Scientist: The target is a bacterial BolA family transcriptional regulator: MDPTEVEQLIKAGMPDAEVRVMSPDNTHFETLVVTEAFAGKRAIARHQLVYQCLGTLMGNEIHAMSIRAHTPEEWQALQAAD

The starting binder is a nanobody: QVQLQESGGGLVQAGGSLRLSCTTSGFTSRYYDLSWFRQAPGEEREFVGAIVLVFGGTDYADSVKGRFTISRDNAKNTFYLQMNSLKTEDTAVYYCARTRGIRRDTIPDVWGQGTQVTVSS

A model of the two together, with the target as the first chain:
């Protein structure tokens, strides 16, 4: 599955999110999602929100996904790490 | 302040190789993209390739895949564009850039000054 299609599906399910996806083999995916919708949620709950955007593609077209899930404030802090 | 400085441009014969360097300063976070763009006379700047630091992966424009390779030396705060099998259509000013945004279509927020690459037939 093309990484840009995965980006579009996640963006459709979470319209306010910023999304970046990479996959060298189109079956194992590296995924970054940044959205306020993650505020107050632990990592498992954040990952479940991402999986919900992908539905039955998880376990079929998408064999494995590594998810980095942050709020915008968390992401800005990581980028400002000086 | 964030600064990017290109070096290594010059004149090279078609079929030859050249390595460009981009020295970075003013940021140490691995949560940015570092990229190369190029601009030929009368054209818009076009994407050449990037290293997506959060993932450690590289991505390239179709026109350069298999010929160009991006790498990084963390100890020197430098990333490189290795250009092999050069063609005359690769002639351009090459810019390194940093992208703060996440989306693949985000415009870079910091640019270098550019270095000229000229490929002669």
């Amino acid at each position: 599955m093309d990484p840009t299609e995965v980006e579009q599906l996640i963006k459709a399910g979470m319209p306010d999110a910023e999304v970046r996806v990479m996959s060298p083999d189109n079956t194992h995916f590296e995924t970054l999602v940044v959205t306020e919708a993650f505020a107050g949620k632990r990592a498992i709950a954040r990952h479940q929100l991402v999986y919900q955007c992908l539905g039955t593609l998880m376990g079929n077209e998408i064999h494995a996904m590594s998810i980095r899930a942050h709020t915008p404030e968390e992401w800005q802090a990581l980028q400002a790490a000086d | 302040q964030v600064q990017l400085q290109e070096s290594g441009g010059g004149l090279v014969q078609a079929g030859g190789s050249l390595r460009l360097s981009c020295t970075t300063s003013g940021f140490t976070s691995r949560y940015y993209d570092l990229s190369w763009f190029r601009q030929a006379p009368g054209e818009e700047r076009e994407f050449v390739g990037a290293i997506v630091l959060v993932f450690g992966g590289t991505d390239y424009a179709d026109s350069v895949k298999g010929r160009f390779t991006i790498s990084r030396d963390n100890a020197k705060n430098t990333f490189y564009l290795q250009m092999n099998s050069l063609k005359t259509e690769d002639t351009a000013v090459y810019y390194c850039a940093r992208t703060r945004g996440i989306r693949r279509d985000t415009i870079p927020d910091v640019w270098g000054q550019g270095t000229q690459v000229t490929v002669s037939s």

How does it sit?

Colleague: All the structures and binding changes here are computed predictions, not observations. Numbering runs sequentially along each chain. The binder's CDR1 lies against target W75, L78, Q79 and D82, at the end of a helix. CDR2 covers strand residues around target M22. In CDR3, I102 nestles among strand residues and target W75, while R103 and R104 form salt bridges with target E18 and E7.

Scientist: What consequence does the CDR2 swap F55M have for binding?

Colleague: Essentially none is predicted. The phenylalanine rests on target R20, M22, E30, T31, L32 and R68. Methionine loses the last two, while binder D59 gains a salt bridge to target R20. The starting design remains our template, the best so far.

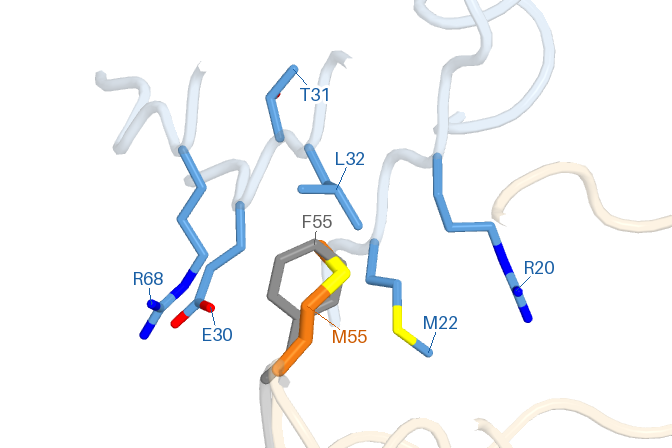
F55M beside target R20, M22, E30, T31, L32 and R68, with the old side chain gray, the new orange and target residues blue. The close-ups each come from a single predicted structure, whose polar contacts are dashed; some don't hold up in repeat predictions, and the text doesn't count them.

Scientist: Would V52I, also in CDR2, hurt the binder's grip?

Colleague: No, binding is expected to hold steady. Both side chains lean on target M22, so the extra carbon seems to add little. Binder S29 gains a backbone hydrogen bond to target D82, but the template stays.

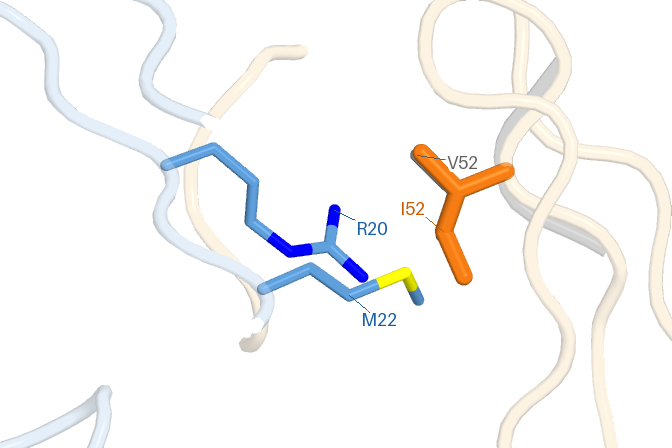
V52I beside target R20 and M22.

Scientist: With F55L, would the binder hold on more firmly?

Colleague: Yes, more firmly, in the prediction. Leucine keeps all the ring's contacts except target T31. Unlike methionine, it still reaches target L32 and R68, so a compact, branched hydrophobe may fit this patch better. F55L joins the template.

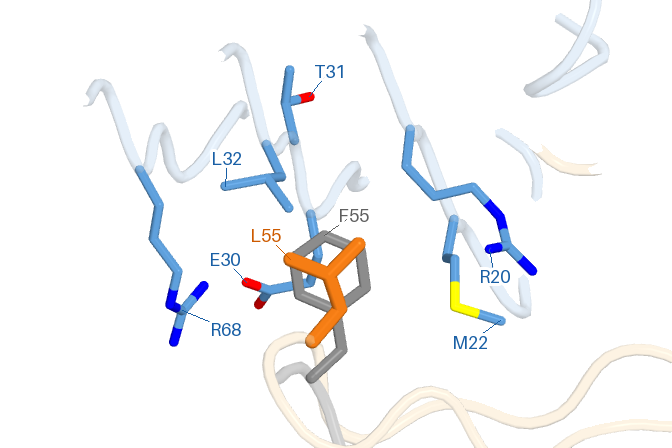
F55L among target R20, M22, E30, T31, L32 and R68.

Scientist: Does V52Y with R104K in CDR3 favour binding or disfavour it?

Colleague: It strongly disfavours predicted binding. Tyrosine only grazes target M22 and R20. Lysine keeps the positive charge, yet loses arginine's salt bridge to target E7, its hydrogen bond to the V21 backbone and its packing on T4. Binder I102 and R103 also lose some packing. Either swap could be responsible, and neither is kept.

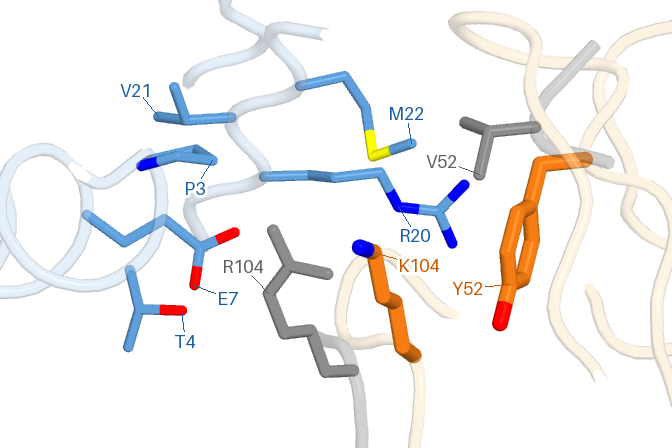
V52Y and R104K near target T4, E7, R20, V21 and M22.

Scientist: Tell me plainly whether Y32H in CDR1 helps or harms.

Colleague: Neither, really, as modelled. Histidine still lies against target Q79 but drops tyrosine's hydrogen bond to its backbone, suggesting that bond contributes little. The template keeps tyrosine.

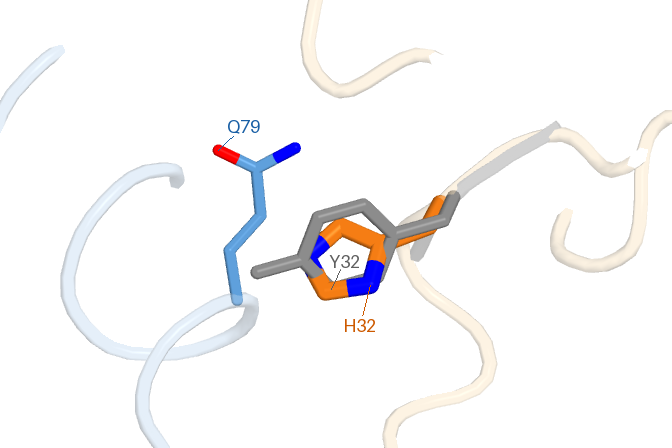
Y32H beside target Q79.

Scientist: How's binding affected by I102V in CDR3?

Colleague: By the prediction, it isn't, really. Valine stops packing against target R20, but preserves the backbone hydrogen bond to it and the contacts with E18, V19, L32, V34 and W75. A slightly smaller hydrophobe apparently suffices, though the template is unchanged.

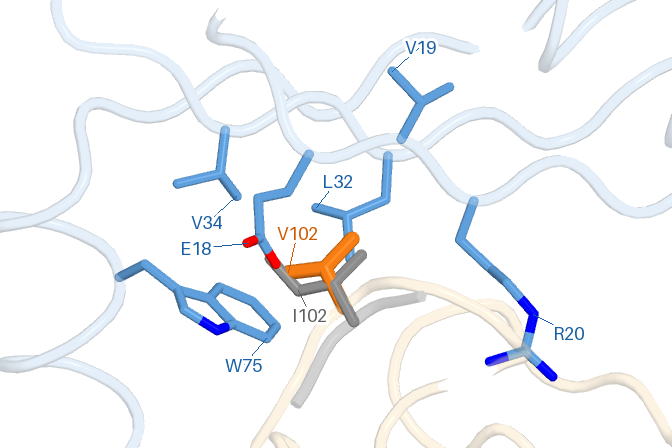
I102V among target E18, V19, R20, L32, V34 and W75.

Scientist: What does V54A in CDR2 do to binding?

Colleague: Predicted binding becomes weaker. Both residues touch target W75 and make a backbone hydrogen bond to R68, so the contacts alone don't explain it. Alanine may cover less of the tryptophan ring. Valine stays.

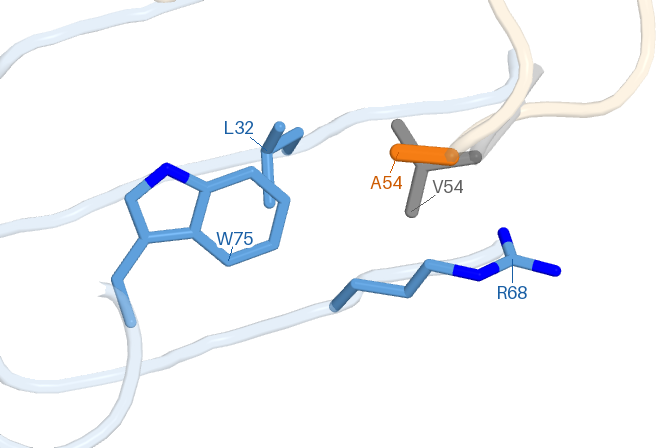
V54A near target L32, R68 and W75.

Scientist: Would Y32L loosen the grip?

Colleague: No, the computed grip is about the same. Like histidine, leucine keeps contact with target Q79 without the hydrogen bond, so this position seems not to need a ring either. The swap isn't carried forward.

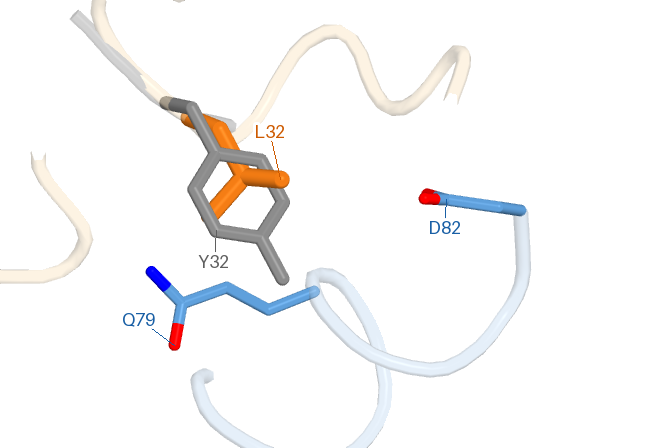
Y32L near target Q79 and D82.

Scientist: Would the binder hold more firmly with Y31L, next door?

Colleague: No, far less firmly, according to the prediction. Leucine retains tyrosine's partners, target W75, L78 and Q79, and the backbone hydrogen bond to Q79. Binder Y32 loses its packing on Q79, while binder V52 and V54 gain contacts with target R20 and L32. That hardly explains so large a drop, but perhaps a flat ring suits this helix surface better. The template keeps Y31.

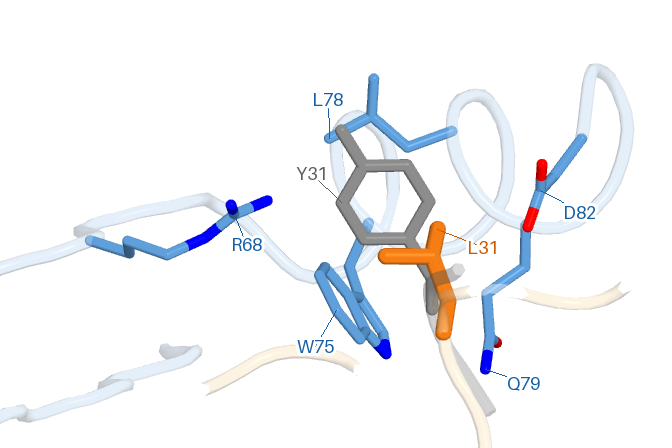
Y31L near target W75, L78, Q79 and D82.

Scientist: Is binding favoured or disfavoured by D59N in CDR2 together with R104S?

Colleague: Heavily disfavoured in the prediction, with no reliable pose to read contacts from. Binder D59 only skims target R20 and M22, whereas serine is presumably too short to replace R104's links to target E7 and V21. The trial can't separate the swaps, and both are dropped.

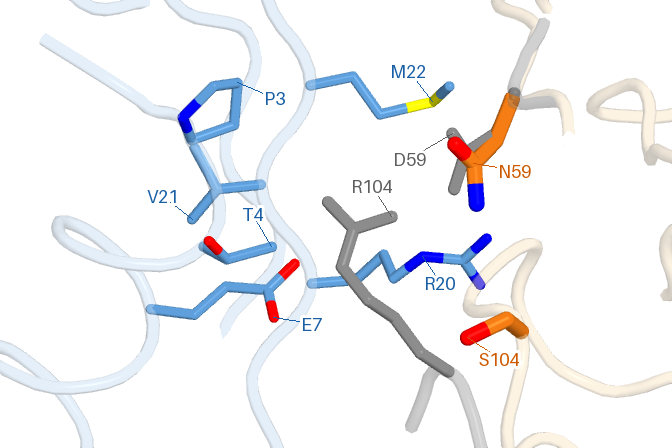
D59N and R104S laid onto the template's pose, near target T4, E7, R20, V21 and M22.

Scientist: Plainly, do L55S and T58M in CDR2 help or harm?

Colleague: They harm predicted binding badly, leaving the binder's placement uncertain. A small polar serine would plausibly give up leucine's cover of target M22 and L32. But binder T58, which just brushes M22, changes too, so the blame is unresolved. The template stands.

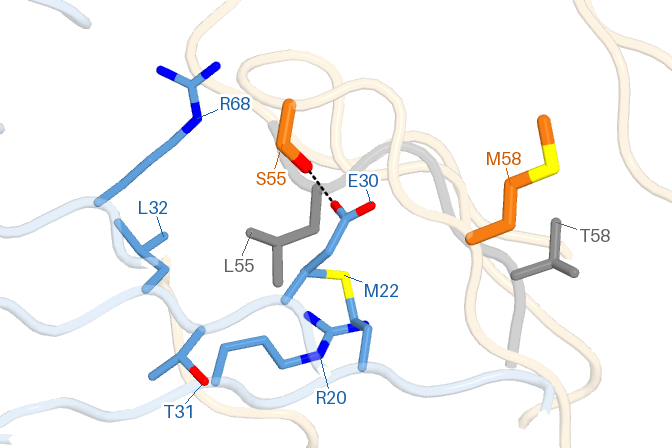
L55S and T58M with target R20, M22, E30, T31, L32 and R68.

Scientist: How does F27K in CDR1 affect binding?

Colleague: Hardly at all, as computed. The phenylalanine has no consistent target contact, and lysine scarcely reaches target D82, forming no salt bridge despite the opposite charges. It isn't adopted.

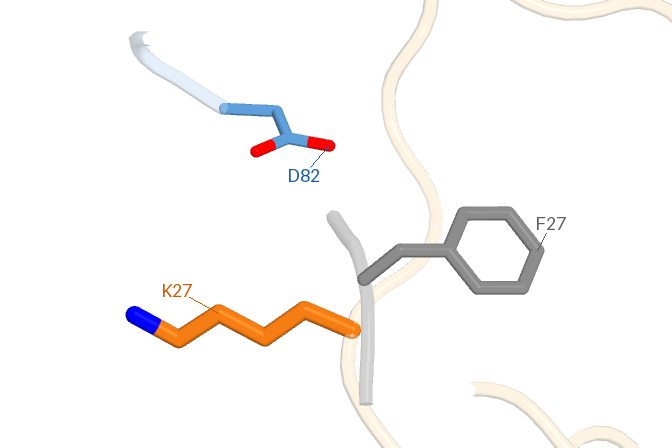
F27K near target D82.

Scientist: What is the consequence of combining T58F and I102Q?

Colleague: Binding is predicted to weaken. Binder position 58 still only brushes target M22. Glutamine touches target E18 and hydrogen-bonds to W75, but loses the packing on V19, R20, L32 and V34 and the backbone bond to R20. A polar amide probably suits that greasy patch poorly, though this trial doesn't isolate it. Binder V52, L55 and G101 gain contacts without making up the difference, so the template stays.

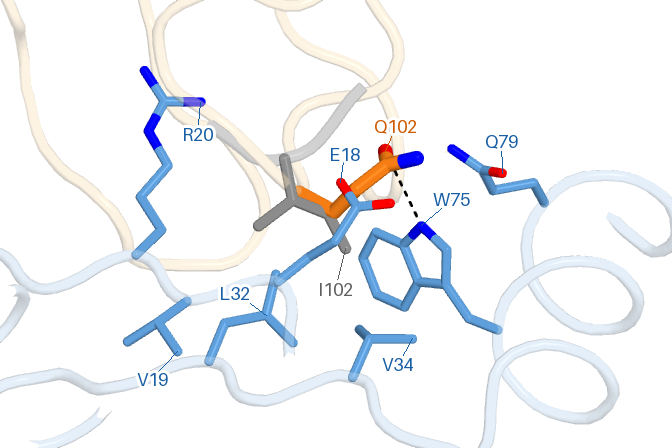
I102Q among target E18, V19, R20, L32, V34 and W75.

Scientist: Would I102R with R103K hurt the grip?

Colleague: Yes, modelled binding weakens sharply, and no dependable pose emerges. Arginine would bring a charge to where isoleucine meets target V19, L32 and V34, and lysine might not reproduce R103's salt bridge to target E18. Both explanations are inferences, and neither swap is kept.

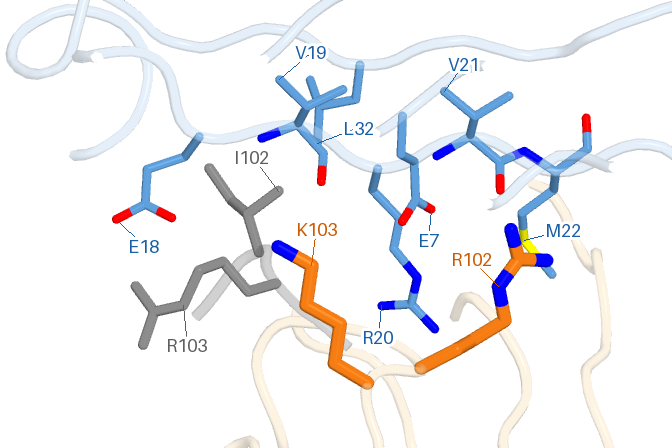
I102R and R103K laid onto the template's pose, near target E18, V19, R20 and L32.

Scientist: Would G57Y in CDR2 give a firmer hold?

Colleague: No, a much weaker one is predicted. Glycine scarcely meets target M22, while tyrosine lies against M22, P24 and E30, so the added contacts don't account for the result. The loop may need glycine's backbone freedom, or lack room for a ring. Glycine remains.

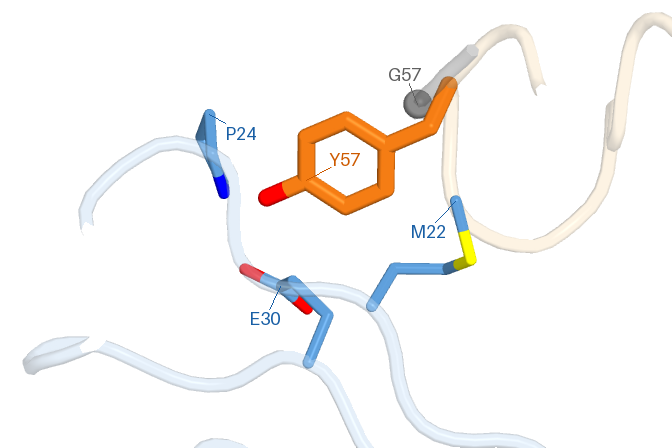
G57Y near target M22, P24 and E30.

Scientist: Do S29P and Y31H together, in CDR1, favour binding or disfavour it?

Colleague: They favour it, the prediction says. Histidine keeps tyrosine's contacts with target W75, L78 and Q79, and adds packing and both side-chain and backbone hydrogen bonds to D82. In the template, S29 only grazes target L78, Q79 and D82; proline grazes just D82 and may stiffen the loop. Binder Y32 also gains contact with target D82, and L55 with target T31. Neither swap can be credited alone, and both enter the template.

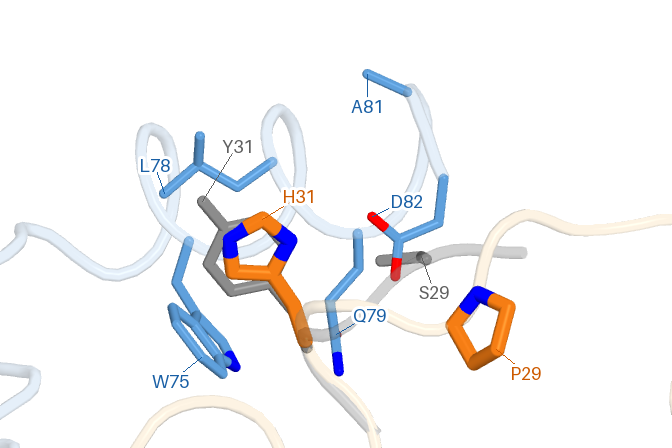
S29P and Y31H near target W75, L78, Q79, A81 and D82.

Scientist: Which design comes out best overall?

Colleague: The one carrying S29P, Y31H and F55L. It is predicted to bind far better than the start, with moderate confidence in the modelled interface.

Its sequence is: QVQLQESGGGLVQAGGSLRLSCTTSGFTPRHYDLSWFRQAPGEEREFVGAIVLVLGGTDYADSVKGRFTISRDNAKNTFYLQMNSLKTEDTAVYYCARTRGIRRDTIPDVWGQGTQVTVSS

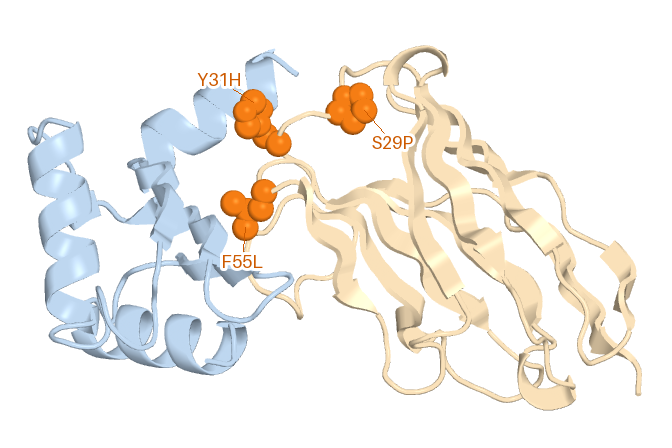
The final complex, with the target pale blue, the binder pale orange and the side chains changed by S29P, Y31H and F55L as orange spheres.

Scientist: So what does this target want from a binder?

Colleague: The predictions favour branched hydrophobes over its strands and W75: leucine at binder position 55, valine rather than alanine at 54, and valine or isoleucine at 52 and 102. Against the helix end they favour a ring at 31, best of all histidine paired with proline at 29. The best design also keeps binder R103 and R104 opposite target E18 and E7, and binder D33 opposite target R20. Binder positions 27 and 32 tolerate the swaps tried, without benefit.

The predictions argue against leucine at 31 and tyrosine in place of G57. They also caution against polar or charged residues at 55 and 102, a bulky ring at 52, and replacing R103 or R104, even with lysine, though those warnings all rest on paired swaps.